Designing a minibinder against the toxin YoeB

A tryptophan on an exposed strand marks the binding site on YoeB, a toxin from Shigella flexneri, offering both a backbone to pair with and a broad ring to lean against. A 94-residue minibinder covers this strand and the neighbouring helices.

Target sequence: MKLIWSEESWDDYLYWQETDKRIVKKINELIKDTRRTPFEGKGKPEPLKHNLSGFWSRRITEEHRLVYAVTDDSLLIAACRYHY

Starting binder: QINVAYVSEIYGDDDDQDVEVSINLKNPNLYGIAVLKDGDSIIFRFNSKTKELTYIGSSADDADEILDFLGGRTSFDSIDDVADIFLKWLKENQ

Predicted complex (target, then binder):
């Protein structure tokens, strides 16, 4: 499954490399788990609604979420910082 | 609206160790590189026009080992050469 980063999510990922190693490790774990099982598993995956319909969310922490979408052959990471 | 910036390709076949190379779609001379080892990521940037490799950051406590392996080298002819040196490091540091 090909990994695709938005501009926002890549900036978020780099932000965490400089800011908090524990968050990076959690993001790496969640991406690995999402590639194996896109809609169930770690971080309590849930579908998003309204303007984010088609996206899913997994918990990084109480404050931060991994927001992603799955196509036939790709995992799009939309964001990995903040909680909306 | 989601603006896609990077598309990744994986080098290596190990579940816990690989090199993920992400090409910047707006500037395809720029690559993001994640060296993945045991749940950690070590991030580099490569510019294929200037041939310069830059360390960005790491989740690993001991990122100095890969930097020491590079021996201060920052110039590479291609992204494939960069991926190969990182795959070599992963193999030697299992």
């Amino acid at each position: 499954m090909k990994l695709i980063w938005s501009e926002e999510s890549w900036d978020d990922y780099l932000y965490w490399q400089e800011t908090d190693k524990r968050i990076v490790k959690k993001i790496n774990e969640l991406i690995k788990d999402t590639r194996r099982t896109p809609f169930e598993g770690k971080g309590k995956p849930e579908p998003l609604k309204h303007n984010l319909s088609g996206f899913w969310s997994r918990r990084i922490t109480e404050e931060h979420r991994l927001v992603y979408a799955v196509t036939d052959d790709s995992l799009l990471i939309a964001a990995c910082r903040y909680h909306y | 609206q989601i603006n896609v910036a990077y598309v990744s390709e994986i080098y290596g076949d190990d579940d816990d160790q690989d090199v993920e190379v992400s090409i910047n779609l707006k500037n395809p001379n720029l690559y993001g590189i994640a060296v993945l080892k045991d749940g950690d990521s070590i991030i580099f940037r490569f510019n294929s026009k200037t041939k310069e490799l830059t360390y960005i950051g790491s989740s690993a406590d001991d990122a100095d080992e890969i930097l020491d392996f590079l021996g201060g080298r920052t110039s590479f002819d291609s992204i494939d050469d960069v991926a190969d040196i990182f795959l070599k490091w992963l193999k030697e540091n299992q």

Every structure here is computed, and every statement about binding is deduced from those models, with nothing measured. Each trial mutates the parent, meaning the best binder so far.

1. What does Ser8Ile + Gly57Ser do to the starting design? It brings a predicted loss, and both mutations are dropped. In the binder's first strand, Ile8 keeps the backbone pairing with target Leu3 and reaches target Trp5, but gives up serine's side-chain hydrogen bond. Ser57 settles against target Gln17. Meanwhile, binder Ala5 loses its backbone bond to Trp5, and binder Tyr6 its packing there. Disturbed strand pairing may be the cost, though neither mutation is isolated.

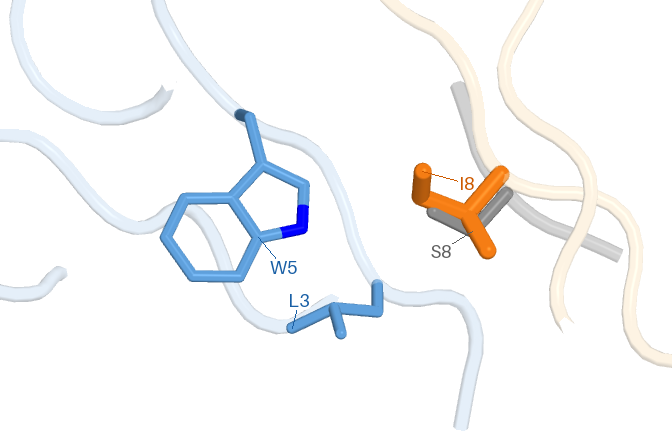
Ser8Ile beside target Leu3 and Trp5, with the old side chain gray, the new one orange and target residues blue. Only one of the repeated predictions is pictured each time, with dashes for its possible hydrogen bonds; the description keeps to bonds found in a majority of the models.

2. How does Ile10Gln + Ala83Val fare? The design is predicted to bind far better and becomes the parent. Ile10, in the first strand, only grazes target Arg35, and Gln10 makes no lasting contact. Position 83, in the second helix, has none before or after. The contacts do not explain the gain or show which mutation supplies it.

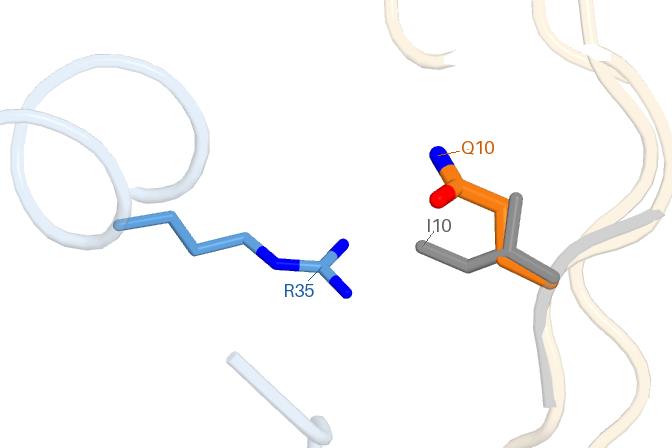
Ile10Gln near target Arg35.

3. What comes of Ala5Val + Gly57Ser? Predicted affinity is lower, so the parent stays. Like alanine, Val5 pairs with the backbone of target Trp5 and rests against target Glu7, while position 57 still just brushes target Gln17. Some contacts form elsewhere, but binder Ile2 leaves target Phe55 and binder Ile43 leaves target Tyr13. Losing this aromatic packing may contribute.

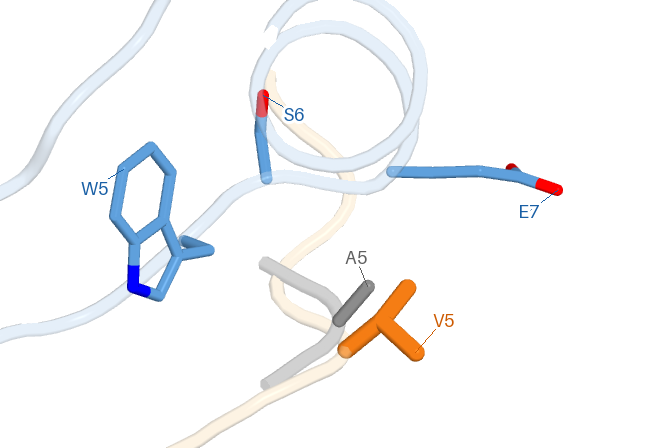
Ala5Val beside target Trp5, Ser6 and Glu7.

4. What happens with Gly57Asn + Ser59Glu? The predicted loss is large, and the pair is discarded. In the parent, Gly57 of the fifth strand lies near target Gln17, and Ser59 in the following loop fits against target Val24 and Lys25. The mutant cannot be placed reliably on the target, so crowding by the larger side chains is only a guess.

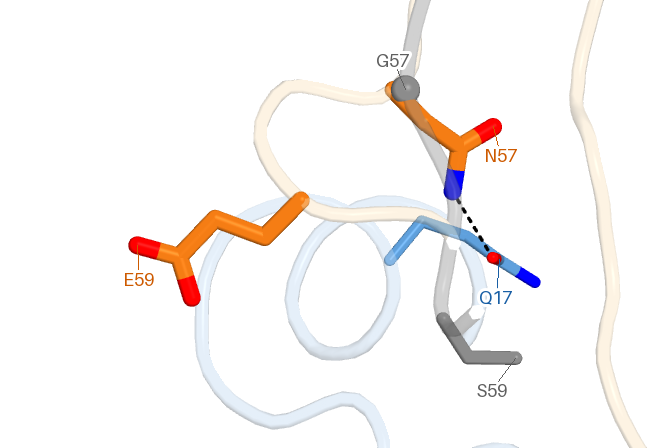
Gly57Asn + Ser59Glu near target Gln17, with the old binder laid onto the new pose.

5. How does Ala5Val + Lys88Glu compare with the parent? It is expected to be a weaker binder and is not kept. Val5 again preserves alanine's contacts, and position 88, in the second helix, has no steady target partner with either charge. Binder Glu9 gains a salt bridge to target Lys2, but binder Ile2 slips off target Leu76 and Ile43 again loses target Tyr13. Valine is common to this trial and trial 3, though neither isolates it.

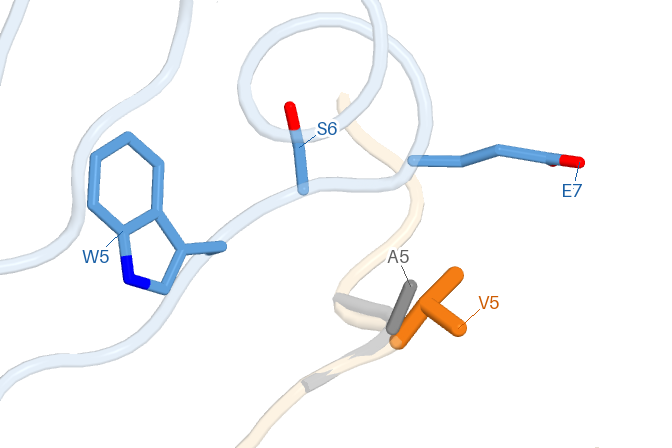
Ala5Val with target Trp5, Ser6 and Glu7.

6. What is the effect of Asp18Asn? It is predicted to boost binding and is carried forward. The mutation removes a negative charge from the binder's second strand while keeping nearly the same shape. Neither side chain touches the target consistently, so the contacts offer no explanation.

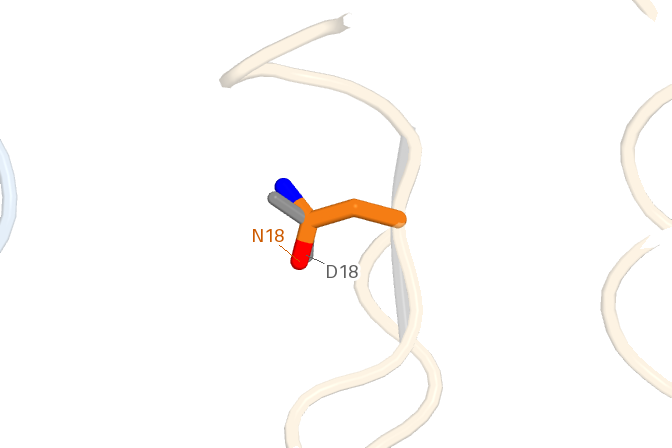
Asp18Asn, with no target residue close enough to draw.

7. Where does Asn3Arg + Glu9Asp lead? Predicted affinity is essentially unchanged, and the parent is retained. Arg3, in the binder's opening loop, keeps the backbone bond to target Glu7 and adds a salt bridge with it. Asp9 forms another with target Lys2. Exposed charge pairs often barely repay the cost of shedding water, which may be the case here.

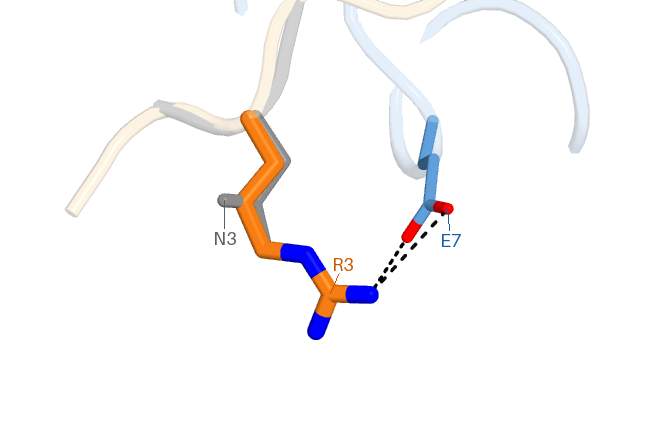
Asn3Arg beside target Glu7.

8. What does Ser8Ile do alone? The mutant is predicted to bind far worse and is set aside. The parent's Ser8 pairs with and nestles against target Leu3, whereas the mutant has no trustworthy placement from which to read contacts. Together with trial 1, this suggests that a bulky, branched side chain suits the position poorly, although that earlier design, built on another parent, stays docked.

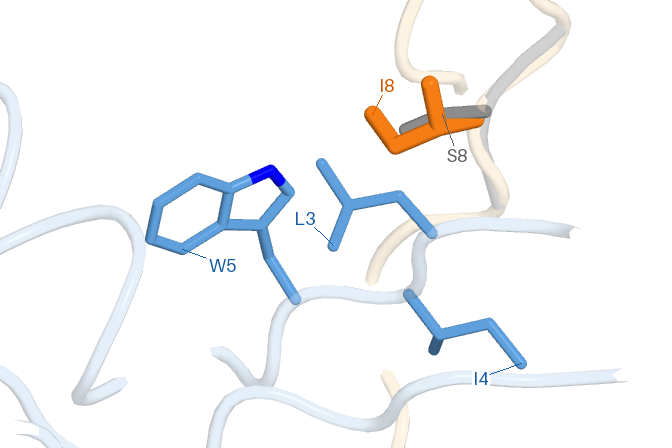
Ser8Ile with target Leu3, Ile4 and Trp5.

9. How does the binder respond to Ser41Asn + Asp61Gly? Predicted affinity is much lower, and neither mutation is kept. Ser41, in the fourth strand, hydrogen-bonds to target Tyr13 and Asn28, while loop residue Asp61 only skims target Lys21. The mutant's model is too uncertain to give new contacts. Asparagine may be too long for serine's bonds, or glycine may loosen the loop.

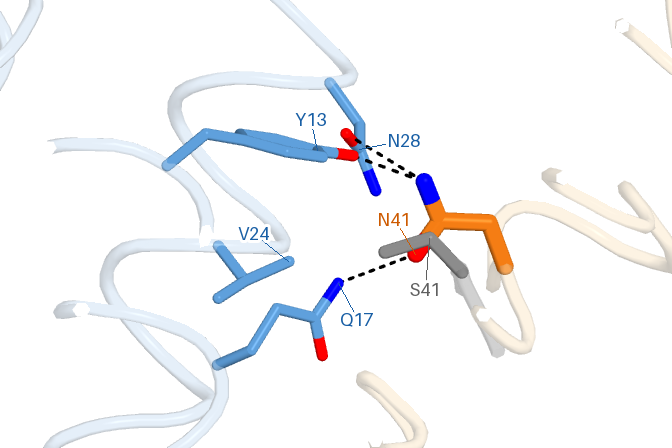
Ser41Asn among target Tyr13, Gln17, Val24 and Asn28.

10. What follows from Gln10Arg + Gly57Ser? The pair is predicted to diminish binding, so the parent stands. Where Gln10 lightly touches target Arg35, Arg10 sets one positive charge near another. Ser57 makes only glancing contact with target Gln17 and Glu18, and binder Ile43 loses target Tyr13. Repulsion is a plausible cause, but Gly57Ser also appears in two earlier predicted losses.

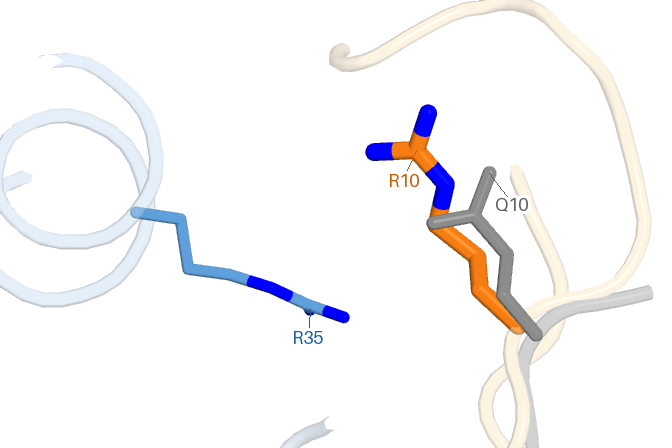
Gln10Arg near target Arg35.

11. What about Ile2Arg? The result is a predicted loss, and isoleucine stays. Arg2 in the opening loop still lies against target Phe55 and Leu76, but neighbouring binder Asn3 loses its backbone bond to target Glu7. This hydrophobic patch probably accommodates a charged side chain less comfortably.

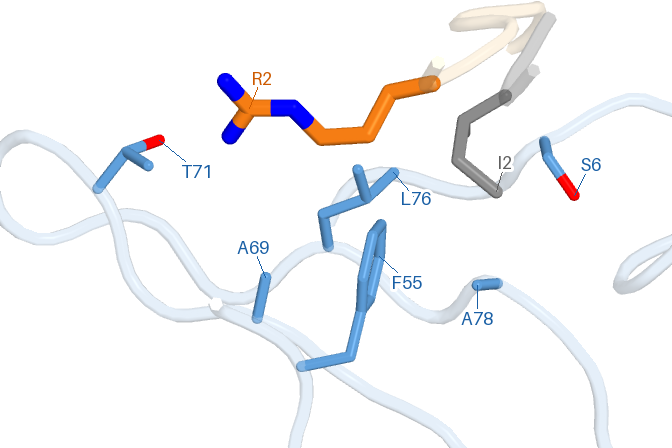
Ile2Arg among target Ser6, Phe55, Ala69, Thr71, Leu76 and Ala78.

12. How does Ile2Val + Val4Met turn out? It is predicted to bind worse and is dropped. The shorter Val2 keeps target Phe55 but trades target Leu76 for Ala78. Met4, in the same loop, retains target Ile4 and extends to Ser6 and Leu76. That added reach may not make up for isoleucine's fit, but the two mutations cannot be judged separately.

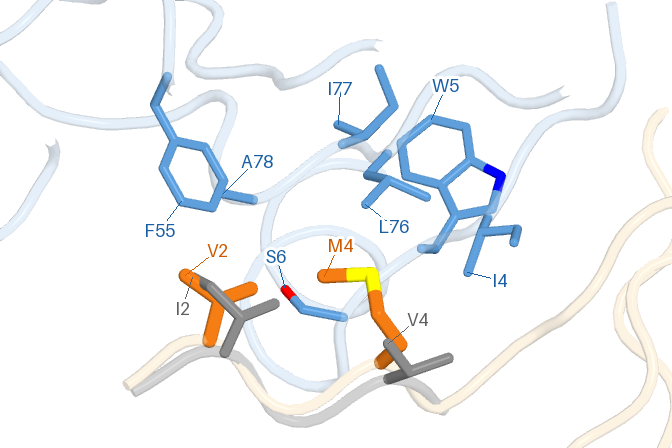
Ile2Val + Val4Met with target Ile4, Trp5, Ser6, Phe55, Leu76, Ile77 and Ala78.

13. What does Ser22Leu + Ile23Lys bring? It gives a slight predicted gain and becomes the parent. In the second strand, Ser22 hardly reaches target Trp5 and Trp10, whereas Leu22 presses against both. Position 23 has no stable target contact either way. Binder Ile43 also gains Trp10, and the backbones of binder Ser58 and Ser59 bond to target Gln17. Covering the tryptophans with a hydrophobic side chain is a likely reason, though leucine is not tested alone.

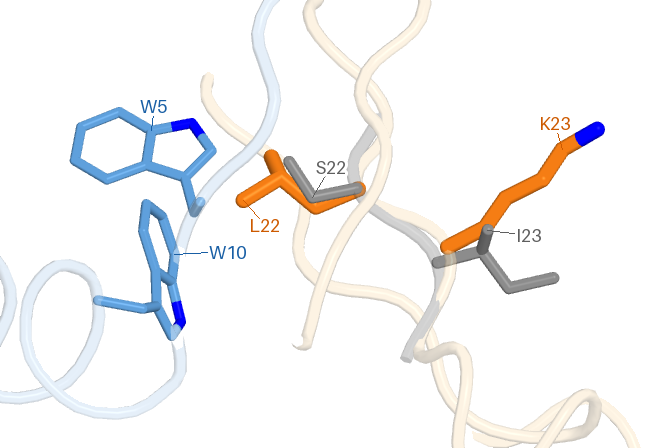
Ser22Leu + Ile23Lys near target Trp5 and Trp10.

14. What does Ala5Val do by itself? The mutant is expected to be a weaker binder, so alanine remains. Contacts with target Trp5 and Glu7 persist and new hydrogen bonds appear elsewhere, yet binder Val7, Ile43 and Ser58 let go of target Lys2, Tyr13 and Gln17, respectively. Ile43 loses Tyr13 in every Ala5Val design, suggesting that the branched side chain shifts how the binder sits.

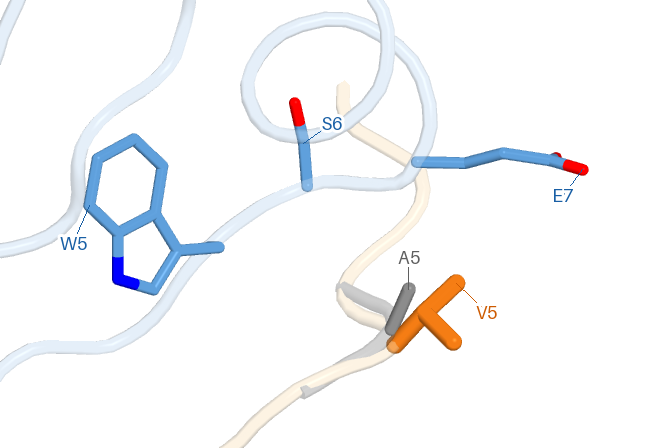
Ala5Val next to target Trp5, Ser6 and Glu7.

The best design comes from trial 13. It carries Ile10Gln + Asp18Asn + Ser22Leu + Ile23Lys + Ala83Val and is predicted to bind far better than the starting design.

Final binder: QINVAYVSEQYGDDDDQNVEVLKNLKNPNLYGIAVLKDGDSIIFRFNSKTKELTYIGSSADDADEILDFLGGRTSFDSIDDVVDIFLKWLKENQ

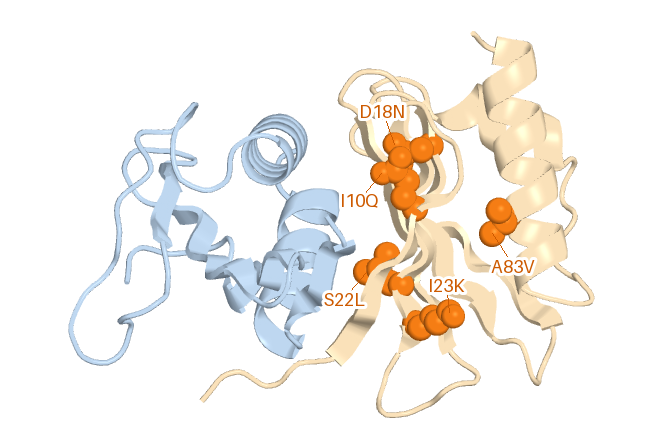
The final complex, with the target pale blue, the binder pale orange and side chains that differ from the start as orange spheres.

What does YoeB want from a binder? The predictions favor backbone pairing from binder positions 3, 5, 6 and 8 to target Glu7, Trp5 and Leu3, with small side chains at 5 and 8. They favor isoleucine at position 2 against target Phe55 and Leu76, and hydrophobic cover from binder Tyr6, Leu22 and Ile43 over the aromatic cluster of target Trp5, Trp10 and Tyr13. Around this core, binder Ser41 hydrogen-bonds to target Tyr13, Gln17 and Asn28. Binder Asp16, Glu20, Asp40 and Lys26 form salt bridges with target Lys32, Arg35, Lys25 and Glu7, respectively, though no trial tests these.

The models also favor Asn18, and Gln10 together with Val83, for reasons the contacts do not reveal. They disfavor valine at 5, isoleucine at 8 and arginine at 2. On the less certain evidence of paired mutations, they also disfavor a positive charge beside target Arg35 and larger side chains at binder positions 41, 57 and 59.